Mutations in a nanobody designed against a DUF2442 domain-containing protein

The target was a DUF2442 domain-containing protein, with the sequence: MDRAPILVHRISPTGGRRVVIRIGGVDTVLGVAYSDRDLIEFLRRIDLPDPDDMVLGDSAAIAWQGGRPHAYEDSEEPPP

The starting nanobody, numbered sequentially rather than by an antibody scheme, was: EVQLVESGGGLVQAGGSLRLSCVASGITLSDGNSAWYRQPPGNERDWVATIFGTLKIYADSVKGRFTVSRDNAKNTLYLQMNSLEPEDTATYYCWDFDNQIWGQGTLVTVSS

Structure prediction before any mutation:
Amino acid sequence: MDRAPILVHRISPTGGRRVVIRIGGVDTVLGVAYSDRDLIEFLRRIDLPDPDDMVLGDSAAIAWQGGRPHAYEDSEEPPP
Amino acid sequence: EVQLVESGGGLVQAGGSLRLSCVASGITLSDGNSAWYRQPPGNERDWVATIFGTLKIYADSVKGRFTVSRDNAKNTLYLQMNSLEPEDTATYYCWDFDNQIWGQGTLVTVSS
């Protein structure tokens, strides 16, 4: 957790999650993701290797800070 | 067998420039997250700059003066240091996050 450089913030009140790279105490905002596809695209744009596998495979480099991983709306029902 | 070797340090006058190199062997820098740190005399090691994919991030104290870059063909990380100040005097280390390895360091001395 403390060393995950890719932070996916809590789900915002209007939906979506801010995606931030935190390194050296410096935050760089990549954008607001509304789906895994958005998150994958953000990581692809900074040329990270295998961003599909990072997101869909729940890489330890990604920290989900609130809400469930892969959820982008607060009103989502819990899985069965 | 895995190592990082820094070079390019030396004595320079304030306002001058230096380019540091960090050559990696046994690992590939282009696959990961690499950084420069520095340790001023008698002080703790401080973060300077990171390259993460194509993203380049700098400490406030060096922003606008220093540029980090990577040459994938040479497996080398660079730090271009311009407008050097005496406060930049330190041993500079490269760091590779994925392999959790430090280089040996190269000394930069900036005289006023």
């Amino acid at each position: 957790m403390d060393r995950a450089p890719i932070l996916v913030h809590r789900i915002s009140p209007t939906g979506g999650r801010r995606v931030v790279i935190r390194i050296g105490g410096v935050d760089t905002v990549l954008g607001v993701a509304y789906s895994d596809r958005d998150l994958i695209e953000f990581l692809r744009r900074i040329d990270l290797p295998d961003p599909d596998d990072m997101v869909l495979g729940d890489s330890a480099a990604i920290a989900w800070q609130g809400g469930r991983p892969h959820a982008y709306e607060d009103s989502e029902e819990p899985p069965p | 067998e895995v190592q990082l070797v820094e070079s390019g340090g030396g004595l320079v006058q304030a306002g001058g420039s230096l380019r540091l190199s960090c050559v990696a062997s046994g690992i590939t820098l282009s696959d990961g997250n690499s950084a420069w740190y520095r340790q001023p005399p008698g002080n703790e090691r401080d973060w300077v700059a990171t390259i993460f994919g194509t993203l380049k991030i700098y400490a406030d104290s060096v922003k606008g003066r220093f540029t980090v870059s990577r040459d994938n063909a040479k497996n080398t990380l660079y730090l271009q240091m311009n407008s050097l100040e005496p406060e930049d005097t330190a041993t500079y280390y490269c760091w590779d996050f994925d392999n959790q390895i430090w280089g040996q360091g190269t000394l930069v001395t900036v005289s006023s």

All structures and binding outcomes described here were predicted computationally, and none was measured in an assay.

Swapping D to Q at position 31 left the nanobody a stronger predicted binder. In CDR1, D31 had only grazed the target's P49, whereas Q31 packed against it, and the binder's F97 gained contact with target P5. The longer, uncharged side chain probably lay more comfortably against the proline ring. This mutant became the working design.

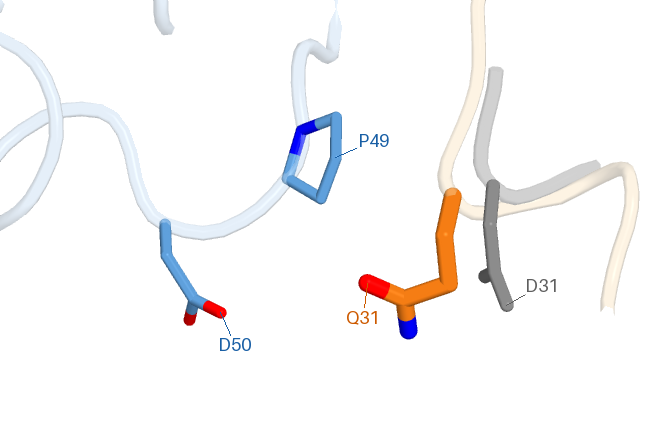
D to Q at position 31 near target P49 and D50, with the old side chain gray, the new one orange and target residues blue. Throughout, dashed lines are the polar contacts of just the one model drawn; some don't hold up in repeat predictions, and the text doesn't count them.

With T to R at position 54, L to I at position 55 and I to Y at position 57, predicted binding fell sharply, and no reliable complex was modelled. In CDR2, T54 had hydrogen-bonded to the backbone of target I46, L55 had packed against target I21, T28 and I46, and I57 against I23 and V26. Reshaping this largely hydrophobic contact may have spoiled the fit, but no single mutation could be blamed. None was kept.

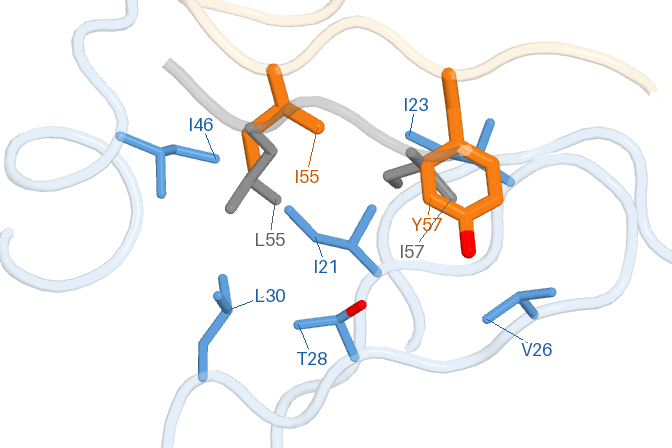
I to Y at position 57 and L to I at position 55, with target I21, I23, V26, T28, L30 and I46.

Under Q to M at position 100, computed binding was far worse, and the binder could not be placed with confidence. Q100, in CDR3, had rested against the target's N-terminal M1. Methionine removed a polar amide, but that peripheral contact did not explain so large a loss. Q100 was retained.

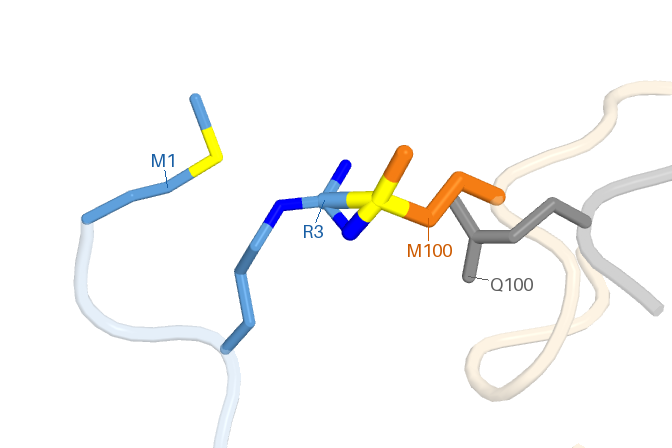
Q to M at position 100, with target M1 and R3.

When G to T at position 53 and F to S at position 97 were introduced, the prediction was severe impairment, with no dependable binding mode. G53 had lain lightly against target I46, D47 and L48, where a branched side chain might not fit. Serine also removed the CDR3 ring that had packed on target P5. Either change could have contributed, and both were discarded.

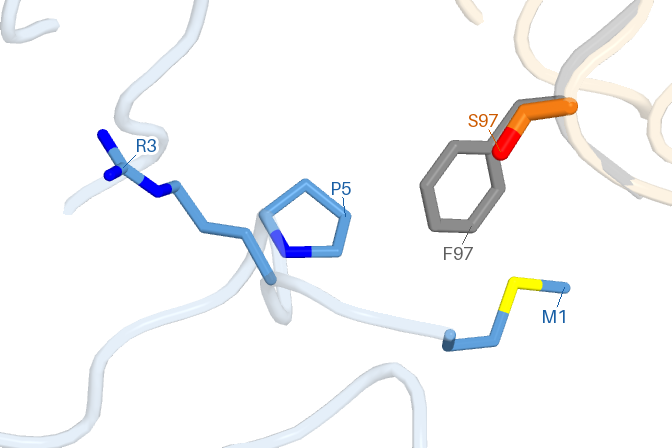
F to S at position 97, laid onto the earlier design's pose, with target M1, R3 and P5.

Swapping L to I at position 55, F to L at position 97 and D to Y at position 98 gave a much weaker predicted binder with an uncertain placement. L55 had contacted target I21, T28 and I46, and F97 had contacted P5, while D98 had no stable partner. Isoleucine branches closer to the backbone than leucine and may have fitted less well, although the other mutations prevented a clean attribution. The working design was unchanged.

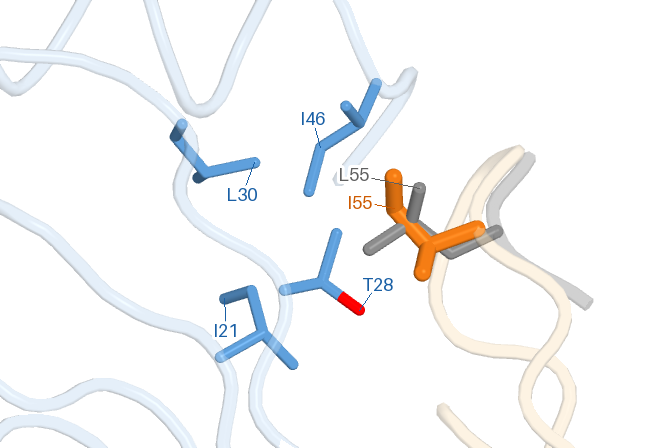
L to I at position 55, with target I21, T28, L30 and I46.

With T to F at position 54, predicted binding went down. F54 preserved the backbone-to-backbone hydrogen bond with target I46, in a helix, and still packed against I46 and D47. It lost threonine's additional hydrogen bond to the I46 backbone, presumably because it lacked a hydroxyl group. A small polar side chain appeared to suit this site better than a ring, and T54 stayed.

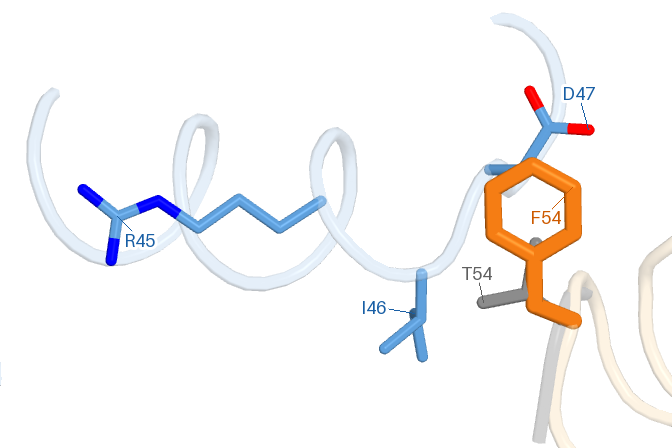
T to F at position 54, with target R45, I46 and D47.

Under L to V at position 55 and F to R at position 97, modelled binding was much worse, and no convincing complex emerged. Valine shortened the side chain that had reached target I21, T28 and I46, while arginine put a positive charge where a ring had met target P5. Either could have weakened the nonpolar packing, and neither was carried forward.

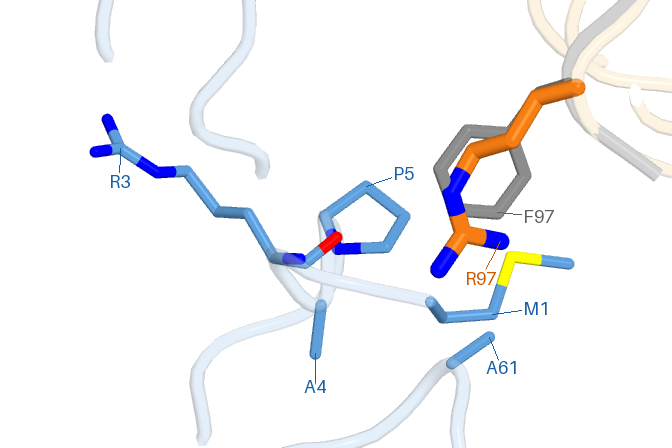
F to R at position 97, laid onto the earlier design's pose, with target M1, R3, A4, P5 and A61.

When S to P at position 34 was introduced, the prediction was improvement. Neither residue made a persistent target contact from this CDR1 position, and the binder's F97 lost its packing on target P5, so the contacts did not account for the gain. Proline may have restrained the backbone in a useful conformation. P34 joined Q31 in the working design.

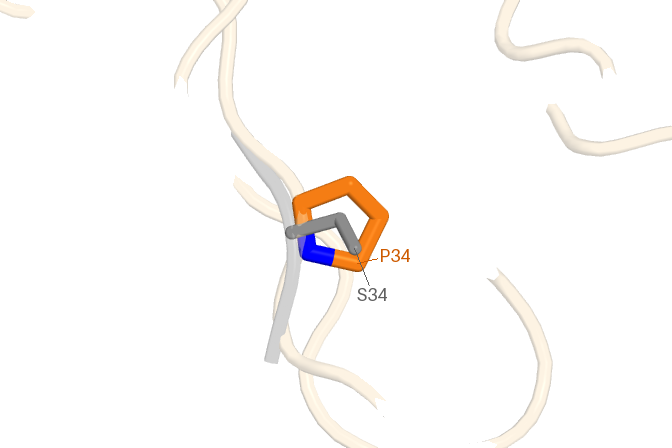
S to P at position 34, with no target residue close enough to be drawn.

Swapping T to L at position 54, I to L at position 57 and F to P at position 97 left a far weaker predicted binder that lacked a trustworthy pose. T54 had hydrogen-bonded to target I46, I57 had covered I23 and V26, and F97 had by then rested on M1. Losing the threonine hydroxyl, altering the hydrophobic fit or constraining CDR3 with proline could each have mattered. All three mutations were dropped.

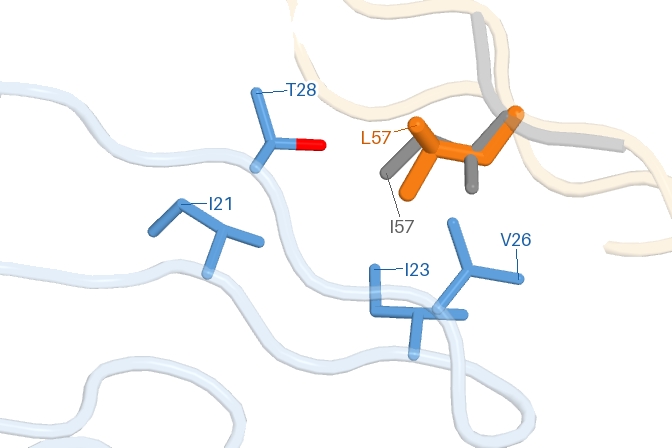
I to L at position 57, laid onto the earlier design's pose, with target I21, I23, V26 and T28.

With S to Y at position 30, I to F at position 57 and F to G at position 97, predicted binding went up. S30 had lacked a stable partner, whereas Y30 packed against target D47 and hydrogen-bonded to it. F57 kept the contacts with target I23 and V26 and added I21 and T28, suggesting that a broad ring suited this strand surface. The binder's Q31 also regained packing on target P49.

The gain came despite losses: G97 no longer reached target M1, framework residue W47 left target V26, and T54 lost its additional hydrogen bond. Neither that bond nor the ring at position 97 therefore seemed indispensable. All three mutations entered the working design, with their individual contributions unresolved.

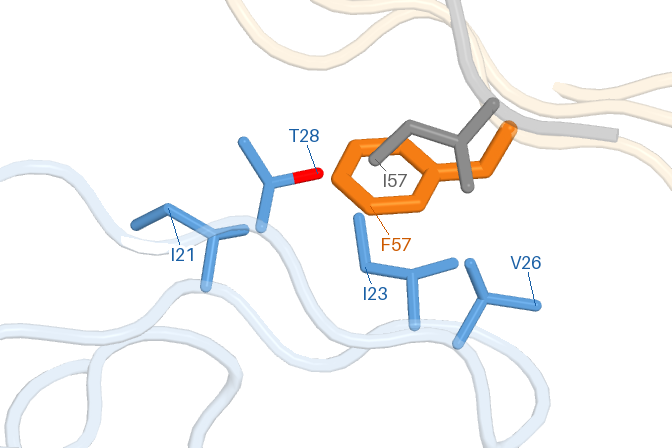
I to F at position 57, with target I21, I23, V26 and T28.

Under G to I at position 53, computed binding was far worse, with no credible docking arrangement. Glycine had only brushed target I46, D47 and L48. As with the earlier threonine, a branched side chain probably crowded this segment or disfavored the backbone shape of CDR2. G53 was retained.

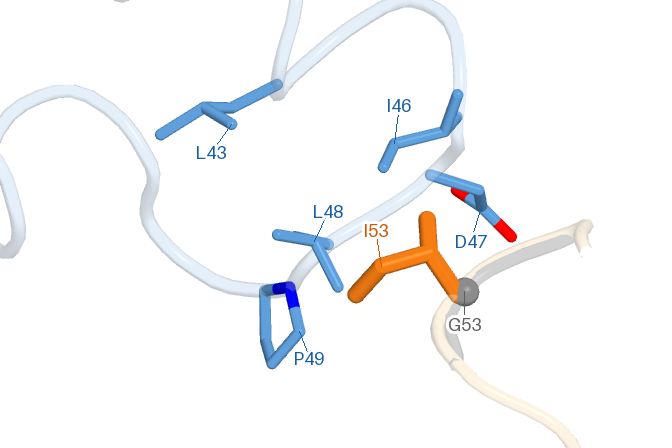
G to I at position 53, laid onto the earlier design's pose, with target L43, I46, D47, L48 and P49.

When Y to R at position 30 and L to G at position 55 were introduced, the prediction was a large impairment, and the complex became uncertain. Arginine might in principle have paired with target D47, but it replaced a ring that already packed and hydrogen-bonded there. Glycine removed the side chain contacting target I21, T28 and I46. The two effects could not be separated, and the mutant was set aside.

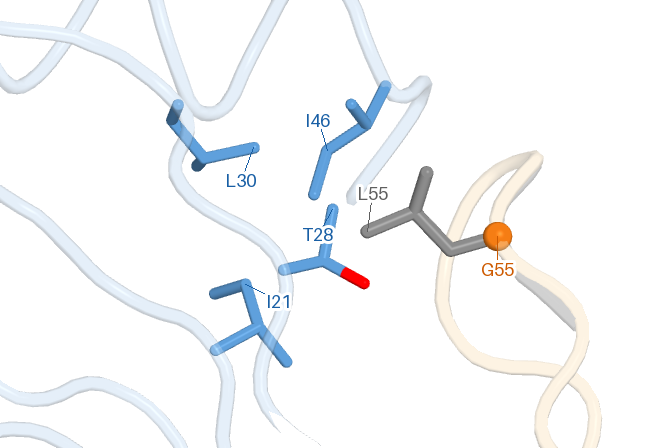
L to G at position 55, laid onto the earlier design's pose, with target I21, T28, L30 and I46.

Swapping F to D at position 52 produced a much weaker predicted binder that could not be reliably positioned. From CDR2, F52 had packed among target P5, I6, I21, I23, I46 and L48. Aspartate would have both underfilled this hydrophobic site and buried a charge in it, which probably explained the loss. F52 stayed.

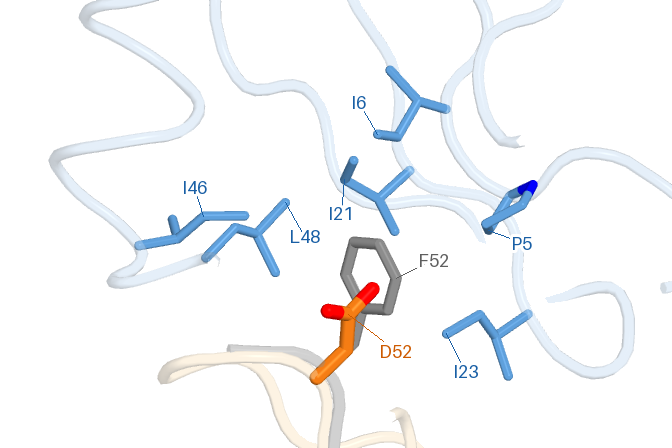
F to D at position 52, laid onto the earlier design's pose, with target P5, I6, I21, I23, I46 and L48.

With Y to A at position 58, predicted binding stayed about the same. Both residues made only marginal contact with target V26, suggesting that this CDR2 ring, unlike the neighboring F57, added little to the interface. The working design kept Y58.

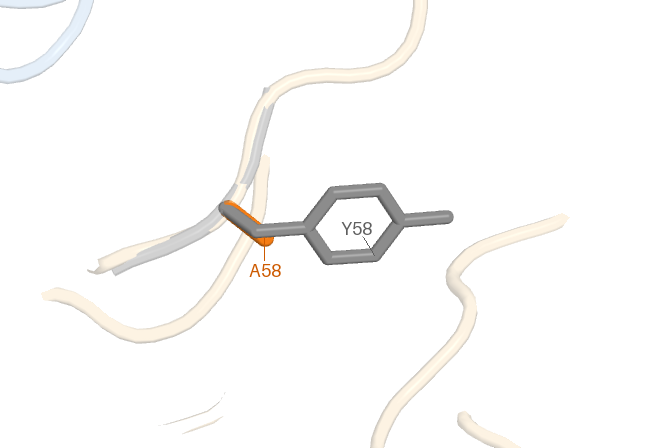
Y to A at position 58, with no target residue close enough to be drawn.

Under F to L at position 52, modelled binding was far worse. Leucine still touched target P5, I21, I23 and L48 but no longer reached I6 or I46. The binder shifted: its Y30 lost both interactions with target D47 and its L55 left target T28, while its Y37 picked up target M1. Hydrophobicity alone thus seemed insufficient, and the size and flat shape of phenylalanine probably set the pose. F52 was again retained.

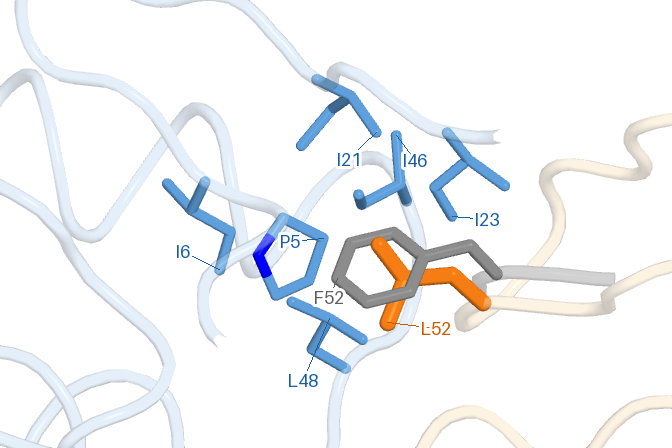
F to L at position 52, with target P5, I6, I21, I23, I46 and L48.

When T to S at position 28 and N to I at position 33 were introduced in CDR1, the prediction was improvement. The binder's position 28 had no lasting target contact with either residue. N33 had only skirted target L48, whereas I33 packed against target P5, although the binder's W47 lost contact with target I23. A nonpolar side chain beside the proline was a plausible source of the gain, but it was not tested alone. Both mutations were carried forward.

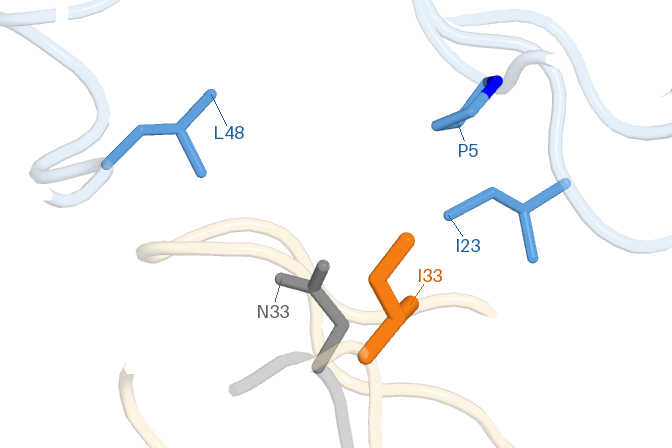
N to I at position 33, with target P5, I23 and L48.

Swapping Q to R at position 100 left the predicted binding essentially equal. Q100 no longer had a stable target contact in this background, and R100 merely grazed target M1 and D2. The nearby acidic residue apparently offered the new charge little benefit, and Q100 remained.

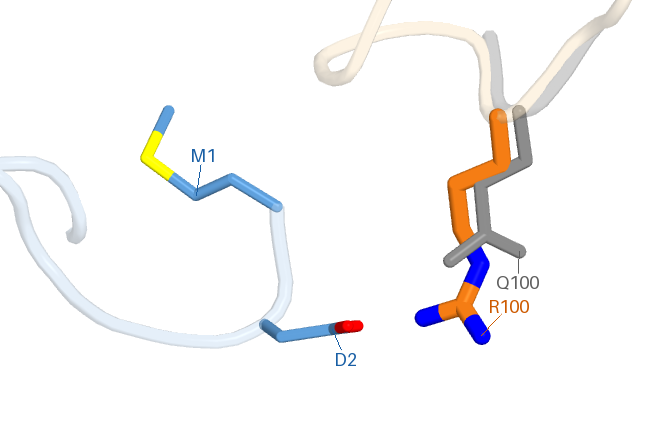
Q to R at position 100, with target M1 and D2.

With F to E at position 52, G to S at position 53 and L to D at position 55, predicted binding dropped steeply, and no well-defined complex remained. Acidic side chains replaced two residues that had packed on the hydrophobic surface around target I21 and I46, and serine added bulk beside target I46, D47 and L48. The loss agreed with the earlier single mutants at positions 52 and 53, though it could not be apportioned. The mutant was not adopted.

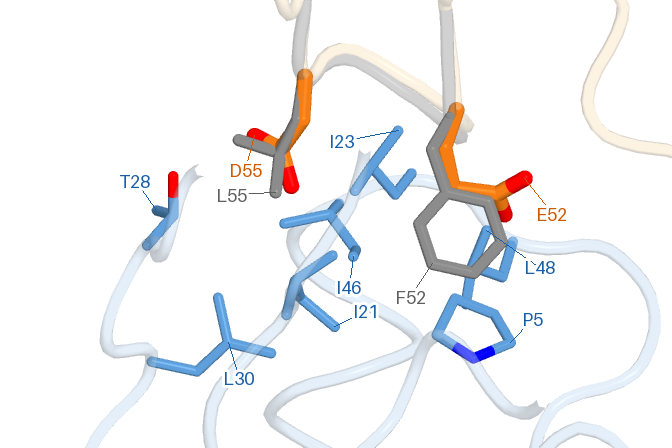
F to E at position 52 and L to D at position 55, laid onto the earlier design's pose, with target P5, I21, I23, T28, L30, I46 and L48.

The best design overall carried S28, Y30, Q31, I33, P34, F57 and G97. It was predicted to bind far better than the starting nanobody, through a confidently modelled interface, and its sequence was: EVQLVESGGGLVQAGGSLRLSCVASGISLYQGIPAWYRQPPGNERDWVATIFGTLKFYADSVKGRFTVSRDNAKNTLYLQMNSLEPEDTATYYCWDGDNQIWGQGTLVTVSS

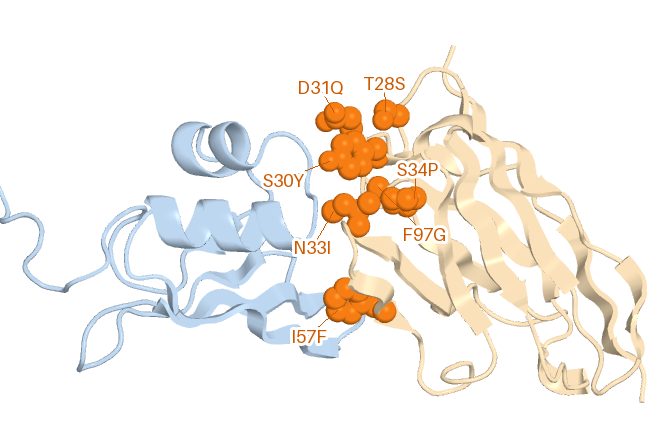
The final complex, with the target pale blue, the binder pale orange and side chains that differ from the start as orange spheres.

The predictions favored a binder that covered the target's hydrophobic surface with CDR2. At its center they favored phenylalanine at position 52, packed among target P5, I6, I21, I23, I46 and L48, followed by glycine at 53 and threonine at 54, whose backbone hydrogen-bonded to target I46. Leucine at 55 and phenylalanine at 57 covered the strand surface around target I21 and T28, although mutations at these two positions were only tested in combination. The binder's T50 and W47 added packing on target I23 and G24, respectively.

In CDR1, the predictions favored tyrosine at 30 to hydrogen-bond with target D47, glutamine at 31 against target P49, a nonpolar side chain at 33 against target P5, and proline at 34, whose benefit was probably indirect. Rings at 58 and 97 appeared dispensable. The changes to avoid were a smaller or charged residue at 52, added bulk at 53, a large ring at 54 and, for reasons that remained unclear, methionine at 100. Every mutant that replaced L55 also had much weaker predicted binding.